The target is an HPr family phosphocarrier protein from Actinomycetota.

Target sequence: ATGVADPHADERELRGGDAVERSAVLVNASGLHARPAAELVTRASRFQADVTVNGVDAKSLLRIMGLGLGIGSTVSLMATGPDAQQAVDDLVELIEGGFGEGVAAPQG

Starting binder sequence: SSEALEMLLAFVVKQMIKVMGPNAEDGLMPVGAETMRRMREAKENGEPVDEKEIDRFFHKEVIAVIKKKDRDDAAAAQ

A model of the two together, with the target as the first chain:
């Protein structure tokens, strides 16, 4: 084995299996449909962690689109695995940034 | 069940056409049909549907439709 850093740090991360949870609100007009959904699934698929959105597999476009979540909906992210924190951080940034779409301003 | 996944697929394709507009329908309908055919082919072969592979195929093909729409929209804007 290589002498890279603390090998127990890697083991703790994997063994810890700590669930990382975050909530975010969809701010883009399309919500989790079409391009935003495809992009979310693409981004989630880059991580080793198991990631869910509102309890469904974030790596399945069919299931993500099946949620039918629109603008204003709360997204509950949960991830477990070696890169779970990075996965959640990245997806929250994507969601809060509106998937690169125009963000609809709240209207009274 | 396989029937639930087929219903989900039909729902998702319909929603994508609704959001992306009728110009995307010509690309999305064949993707839905081929995805459905693959699920049914596994069943005909006595195999369980490989849902991960189905999701991967659908996702890849949807990306292709989105990219084609982007190219078409860019061309129309010139």
């Amino acid at each position: 084995a290589t002498g890279v850093a603390d090998p127990h740090a890697d083991e703790r991360e994997l063994r810890g299996g700590d669930a990382v949870e975050r909530s975010a609100v969809l701010v883009n007009a399309s919500g989790l449909h079409a391009r935003p959904a495809a992009e979310l699934v693409t981004r989630a698929s880059r991580f080793q962690a198991d990631v869910t959105v509102n309890g469904v597999d974030a790596k399945s476009l069919l299931r993500i689109m099946g949620l039918g979540l629109g603008i204003g909906s709360t997204v509950s992210l949960m991830a477990t695995g070696p890169d779970a924190q990075q996965a959640v951080d990245d997806l929250v940034e994507l969601i809060e940034g509106g998937f690169g779409e125009g963000v609809a301003a709240p209207q009274g | 069940s396989s029937e639930a996944l087929e219903m989900l697929l039909a729902f998702v394709v319909k929603q994508m056409i609704k959001v992306m507009g009728p110009n995307a329908e010509d690309g999305l309908m064949p993707v839905g049909a081929e995805t459905m055919r693959r699920m049914r082919e596994a069943k005909e072969n006595g195999e369980p549907v490989d849902e991960k592979e189905i999701d991967r195929f659908f996702h890849k093909e949807v990306i292709a439709v989105i990219k084609k729409k982007d190219r078409d929209d860019a061309a129309a804007a010139q």

All structures and binding outcomes described here are computational predictions, and none comes from an assay.

## Mutant 1: I66Q

Ile66, in helix 3 of the binder, packs against the target's Arg35. Under I66Q, predicted affinity falls below that of the parent, the best design so far and at this point the starting sequence. Gln66 still meets Arg35, and the binder's Asp55 gains hydrogen bonds to the backbone of target Leu61 and Leu62. A polar amide may cover the aliphatic part of the arginine less well than isoleucine does.

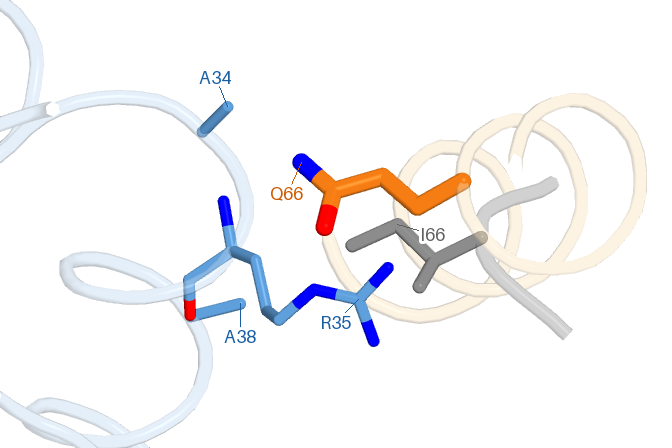
I66Q beside target Ala34, Arg35 and Ala38, with the old side chain gray, the new one orange and target residues blue. Here and below, any dashes link polar atoms that lie close in one sampled model; a bond that most other predictions lack is treated as absent in the text.

## Mutant 2: L8I and G21E

The binder's Leu8, in helix 1, rests on target Leu62 and Arg63, while its loop residue Gly21 makes no lasting contact. The computed verdict on L8I with G21E is reduced binding. Ile8 keeps Leu62 but loses Arg63, Glu21 stays free of the target, and the binder's His59 leaves target Ala38. Branching near the backbone may limit the reach of Ile8, although either substitution could be responsible.

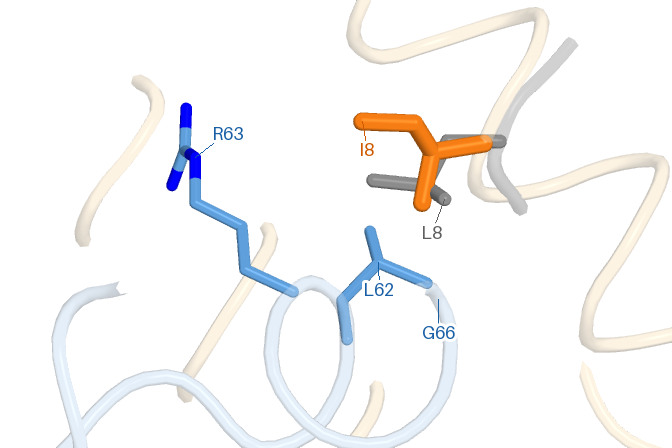
L8I with target Leu62, Arg63 and Gly66.

## Mutant 3: F58N

Consider F58N, which replaces a helix 3 ring lying against target Leu61 and Leu62. It greatly harms predicted binding. No reliable pose emerges, so the new contacts are unknown, but a small polar side chain is probably a poor partner for these leucines.

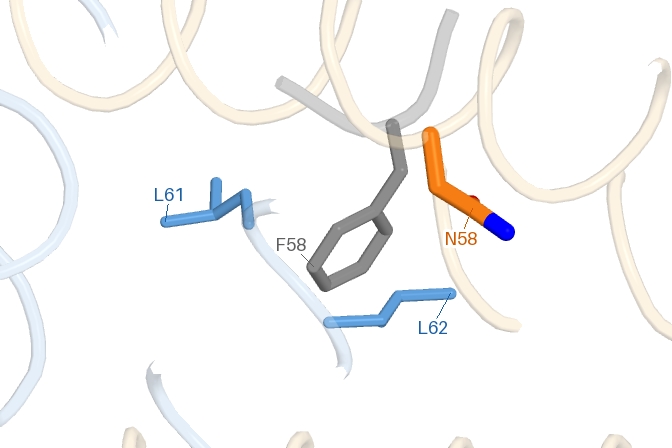
F58N with target Leu61 and Leu62.

## Mutant 4: E51H and D70S

In binder helix 3, Glu51 forms a salt bridge with target Arg63, and Asp70 does so with target Arg35. According to the model, binding after E51H and D70S moves neither up nor down appreciably, and the parent is retained. His51 hydrogen-bonds to Arg63, while Ser70 loses touch with the target. Neither salt bridge seems essential, perhaps because water competes well for such charges.

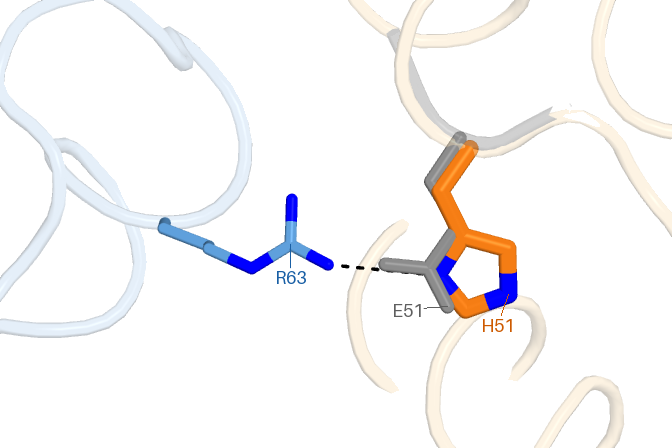
E51H with target Arg63.

## Mutant 5: I54T and D55F

Also in helix 3, Ile54 only grazes target Leu62, whereas Asp55 packs against target Ser60 and hydrogen-bonds to it. Together, I54T and D55F weaken predicted binding severely. The mutant cannot be placed with confidence. Phenylalanine is bulky and cannot replace the aspartate's hydrogen bond, a plausible cause, though I54T may contribute.

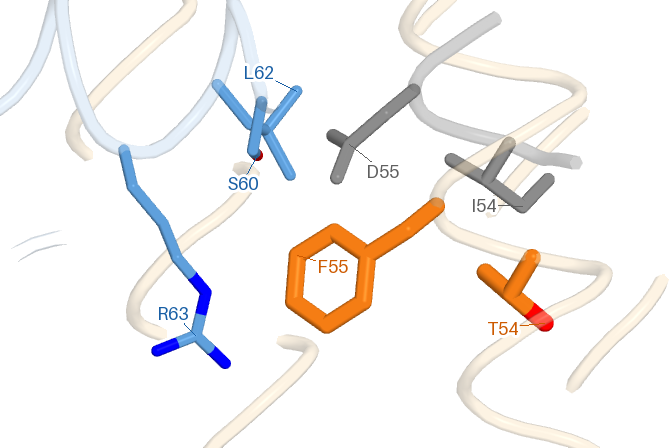
D55F and I54T with target Ser60, Leu62 and Arg63.

## Mutant 6: F11D and F58Y

The binder's Phe11, in helix 1, lightly brushes target Met65 and Gly66, and its Phe58 covers target Leu61 and Leu62. The F11D/F58Y mutant appears in the model to bind less strongly than the parent. Tyr58 keeps both leucines, but Asp11 makes no stable contact, and binder Val12 and His59 lose target Leu62 and Ala38, respectively. The added hydroxyl or the new charge may disturb the surrounding nonpolar packing.

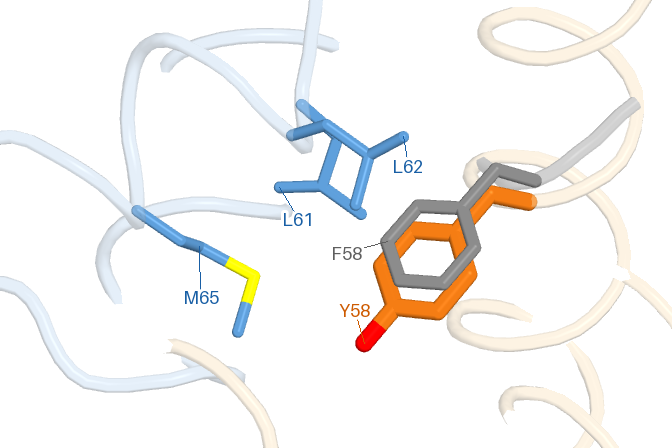
F58Y with target Leu61, Leu62 and Met65.

## Mutant 7: M16I and I66V

Met16 of binder helix 1 lies against target Ala34 and Met65, and Ile66 against target Arg35. Under M16I and I66V, computed affinity goes down. Both new residues keep the same partners, so the contacts do not explain the decline.

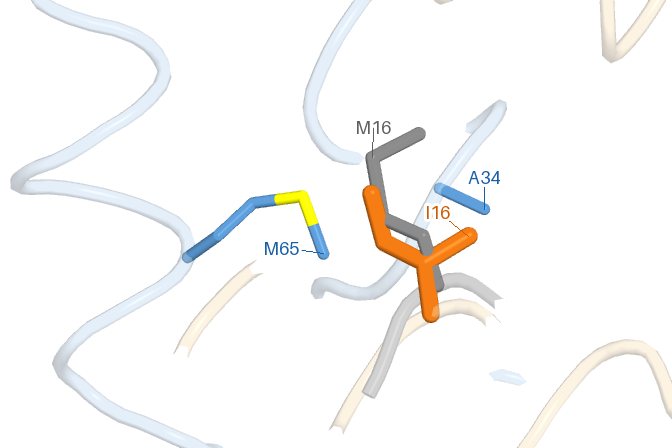
M16I with target Ala34 and Met65.

## Mutant 8: L8I and V12E

In helix 1, Leu8 touches target Leu62 and Arg63, and Val12 sits against target Leu62 and Met65. The predicted verdict on L8I with V12E is sharply reduced binding. Ile8 retains only Leu62, and Glu12 only Met65. Because L8I cost less in mutant 2, the likelier main cause is a carboxylate placed against a hydrophobic surface.

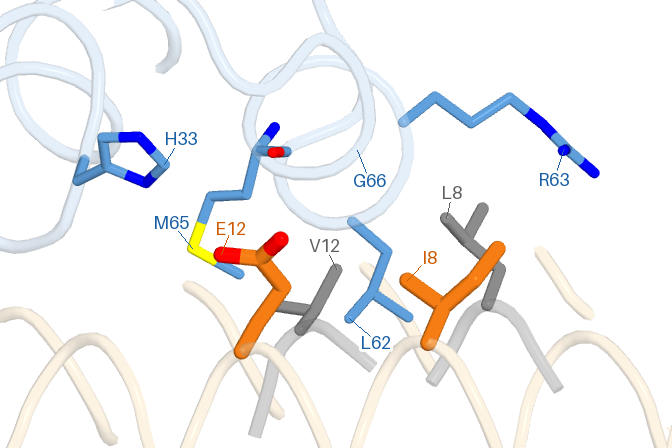
V12E and L8I with target His33, Leu62, Arg63, Met65 and Gly66.

## Mutant 9: L8F and D70M

The next pair, L8F and D70M, alters the leucine on target Leu62 and Arg63 and the aspartate paired with target Arg35. It hurts modelled binding badly. Phe8 exchanges Arg63 for target Gly66, Met70 lies against Arg35 without a salt bridge, and binder Leu9, Met16 and His59 all lose contacts. Since Asp70 was dispensable in mutant 4, the larger ring may be displacing the helix, though an effect of methionine cannot be excluded.

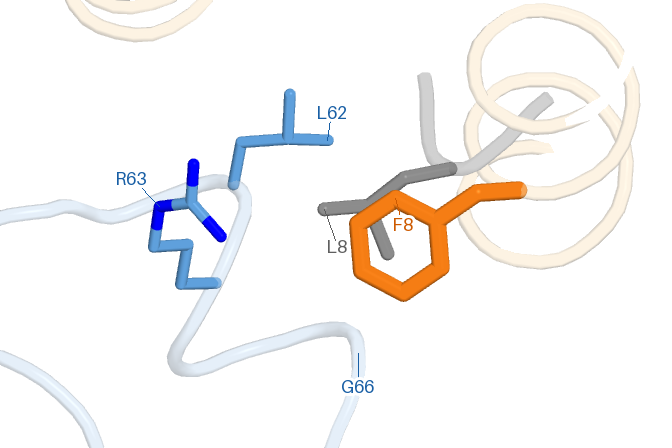
L8F with target Leu62, Arg63 and Gly66.

## Mutant 10: V12R

Val12 of the binder packs against target Leu62 and Met65. In the model, binding after V12R moves far downward relative to the parent. Arg12 keeps Met65 but trades Leu62 for target Gly66, and binder Leu8 loses target Arg63. Taken with V12E, this suggests that the site suits a compact nonpolar residue and tolerates neither charge.

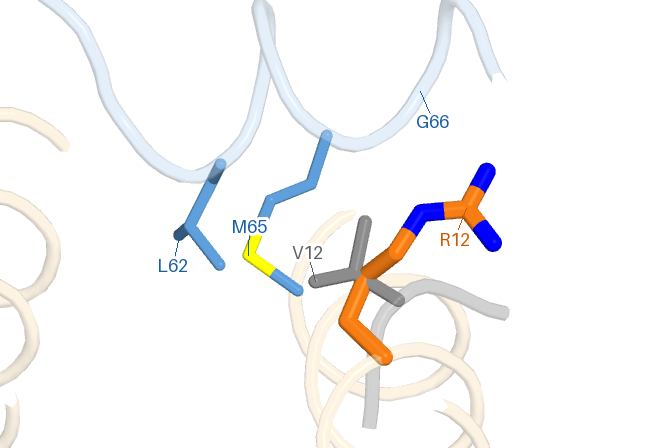
V12R with target Leu62, Met65 and Gly66.

## Mutant 11: F58I

The binder's Phe58 spans target Leu61 and Leu62. F58I weakens predicted binding. Ile58 reaches only Leu62, while binder Leu9 and His59 lose target Leu62 and Ala38, respectively. Hydrophobicity alone seems insufficient here, and the breadth of the ring probably matters.

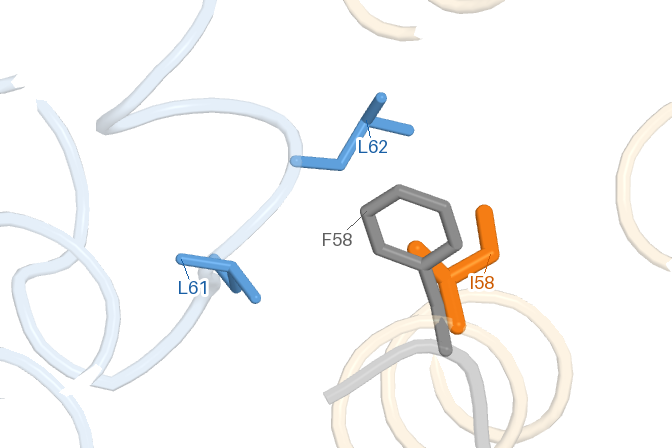
F58I with target Leu61 and Leu62.

## Mutant 12: F58L and H59I

Beside Phe58 and its leucine partners, the binder's His59 packs against target Ala38, Val41, Thr42 and Leu61, hydrogen-bonding to Thr42 and the Ala38 backbone. The F58L/H59I mutant seems, by prediction, to bind more weakly than the parent. Leu58 retains only target Leu62 and Ile59 only Val41. Both thus leave Leu61, which may explain the decline, although their effects cannot be separated.

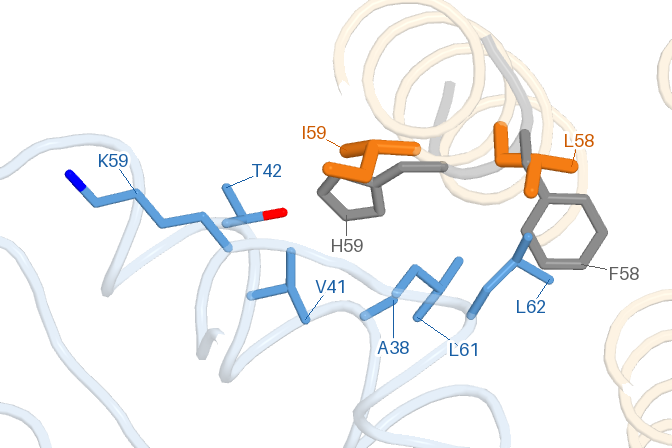
H59I and F58L with target Ala38, Val41, Thr42, Lys59, Leu61 and Leu62.

## Mutant 13: L8W

The parent's Leu8 lies over target Leu62 and Arg63. Under L8W, expected affinity drops. Trp8 hydrogen-bonds to the Leu62 backbone and rests on target Gly66, but gives up the original packing. Every replacement tried here loses Arg63, which suggests that leucine's shape best fits this pose.

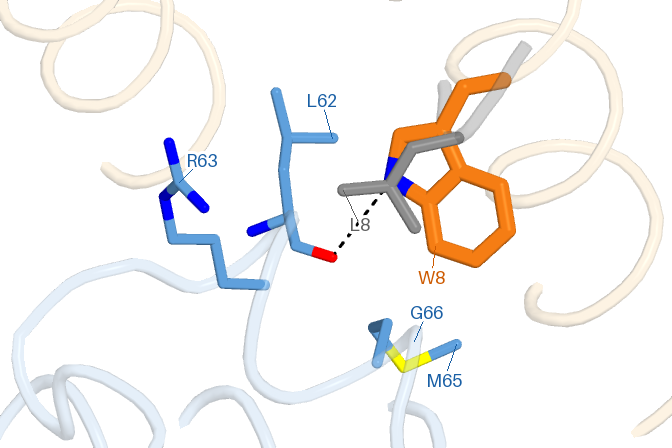
L8W with target Leu62, Arg63, Met65 and Gly66.

## Mutant 14: F58V and D70S

Phe58 contacts target Leu61 and Leu62, and Asp70 pairs with target Arg35. For F58V with D70S, the model's verdict is reduced binding. Val58 scarcely reaches Leu61, Ser70 has no stable partner, and binder His59 leaves target Ala38. As D70S was tolerated in mutant 4, loss of the ring is the more probable cause.

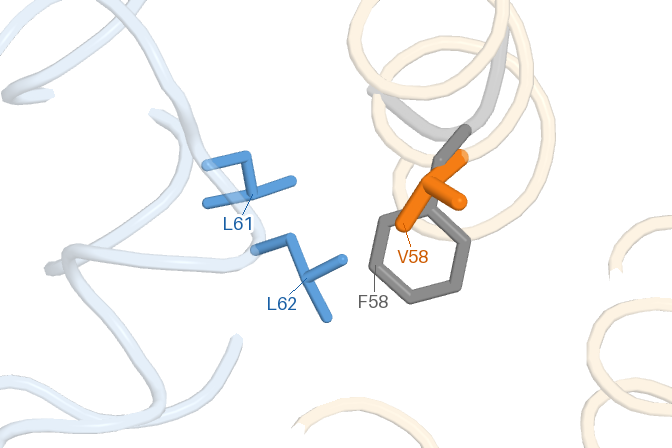
F58V with target Leu61 and Leu62.

## Mutant 15: M29D and H59L

We turn to M29D and H59L. Met29, in binder helix 2, has no persistent target contact, while His59 sits among target Ala38, Val41, Thr42 and Leu61, hydrogen-bonded to Ala38 and Thr42. The pair helps predicted binding, and this mutant becomes the parent. Leu59 gives up Thr42 and the hydrogen bonds but keeps the other partners, and Asp29 remains off the target. The gain comes despite binder Asp55 nearing the like-charged target Asp57. Leucine may suit this largely nonpolar hollow better than histidine, though neither substitution is tested alone.

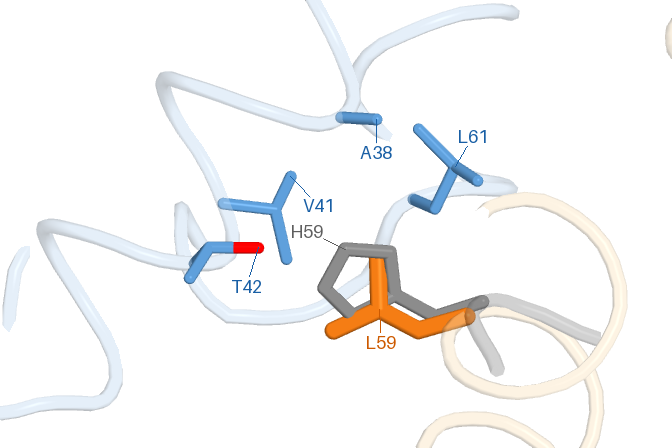
H59L with target Ala38, Val41, Thr42 and Leu61.

## Mutant 16: E34K and I66L

The binder's Glu34, in helix 2, has no regular partner on the target, and Ile66 leans on target Arg35. According to the model, binding after E34K and I66L moves downward from the new parent. Lys34 is likewise unengaged, while Leu66 keeps the packing and adds a hydrogen bond to Arg35 through the backbone. These contacts offer no clear explanation.

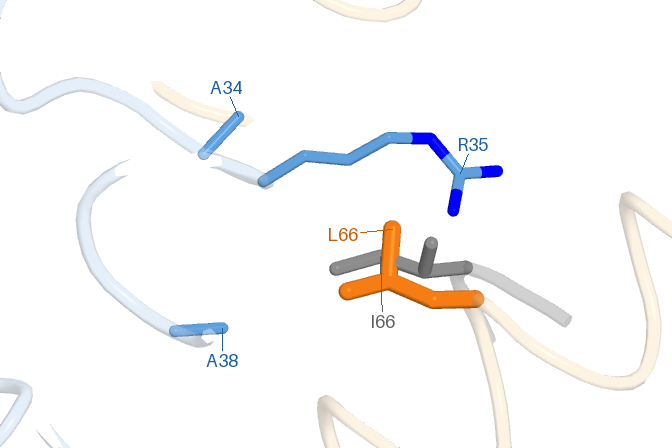
I66L with target Ala34, Arg35 and Ala38.

## Mutant 17: E34K

Here the binder's Glu34, which makes no steady contact, is changed alone. E34K weakens predicted binding markedly. No trustworthy pose is obtained. The charge reversal might disturb the binder's fold or oppose the target's arginines at a distance. It could account for the loss in mutant 16, where I66L may even have softened the effect.

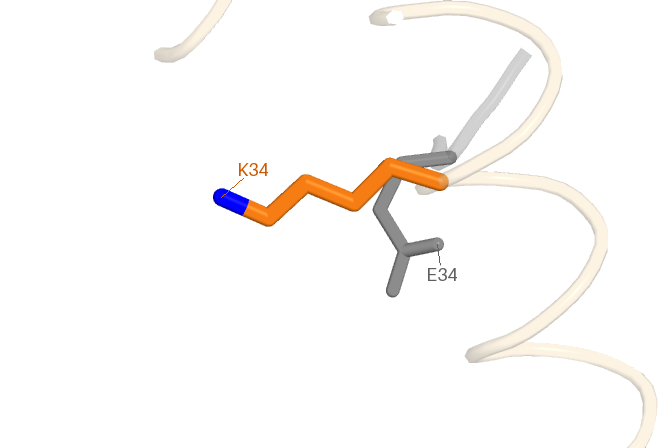
E34K laid onto the parent's pose, with no target residue close enough to draw.

## Mutant 18: E61L

The binder's Glu61, in helix 3, has no sustained contact with the target. It seems from the model that the E61L mutant binds more strongly than the parent, which it now replaces. The new leucine also stays off the target, but the pose shifts. In helix 1, Leu8 and Leu9 release target Leu62, and Leu8 also leaves Arg63. In helix 2, Glu25 forms a salt bridge with target Arg35, Leu28 packs against target Ala34, and Asp29 hydrogen-bonds to target His33. The effect is presumably indirect, perhaps arising from altered packing among the binder's helices.

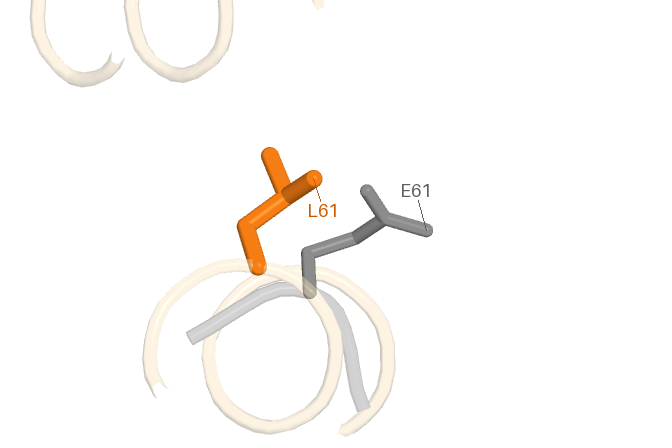
E61L, with no target residue close enough to draw.

## Mutant 19: L59A

In the shifted pose, the binder's Leu59 packs against target Ala38 and Leu61. Under L59A, predicted affinity falls steeply. Ala59 keeps only Leu61, while binder Asp29 and Asp55 lose packing against target Met65 and Leu62, respectively. A methyl group is probably too small to fill the hollow and steady the neighboring contacts.

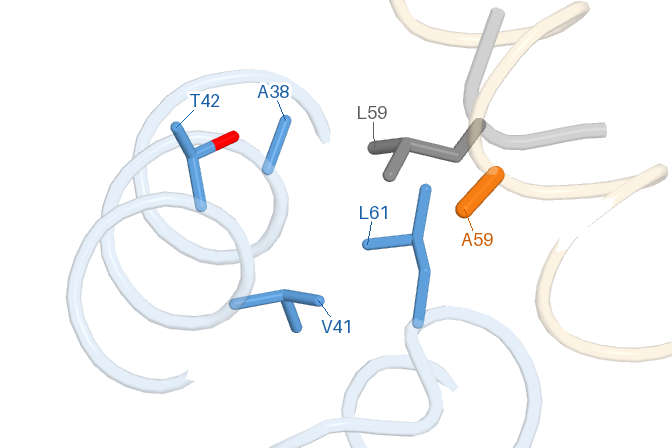
L59A with target Ala38, Val41, Thr42 and Leu61.

## What the target favors

The best design overall is mutant 18, which carries M29D, H59L and E61L. It is predicted to bind far better than the starting design, with a confidently modelled interface.

Final binder sequence: SSEALEMLLAFVVKQMIKVMGPNAEDGLDPVGAETMRRMREAKENGEPVDEKEIDRFFLKLVIAVIKKKDRDDAAAAQ

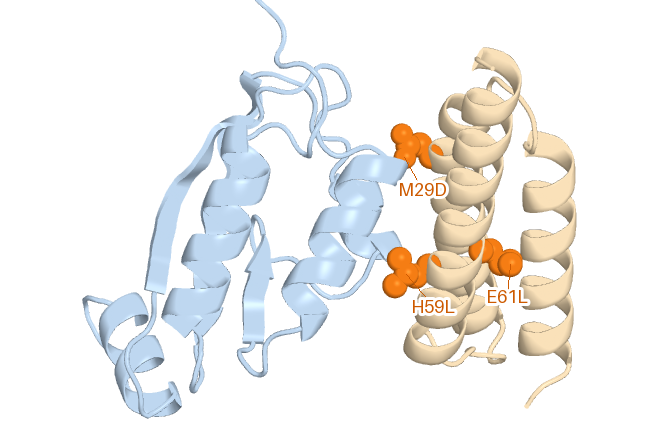
The final complex, with the target pale blue, the binder pale orange and side chains that differ from the start as orange spheres.

The predictions favor close nonpolar coverage of target Leu61, Leu62 and Met65. Binder Phe58 reaches across this patch, and no mutant replacing it matches its parent. Beside it, position 59 favors leucine, which spans target Ala38 and Leu61 where isoleucine and alanine do not. Binder Val62 adds to the cover on Leu61. In the starting pose, Leu8 and Val12 of helix 1 cover the Leu62 side; in the final pose, that role passes to Thr35 and Met36 of helix 2, with Leu28 on target Ala34.

Around this core, the predictions favor polar partners: binder Asp55 for target Ser60 and the adjoining backbone, and Asp29 for target His33. Binder Glu25 and Asp70 pair with target Arg35, which Ile66 also packs against, and Glu51 pairs with target Arg63, although the salt bridges from positions 51 and 70 appear dispensable in the starting pose.

The predictions argue against a smaller or polar residue at binder position 58, alanine at 59, glutamine at 66 and, while helix 1 faces the target, a charge at 12 or an aromatic ring at 8. Positions away from the target also matter, since the model prefers glutamate to lysine at binder position 34 and leucine to glutamate at 61.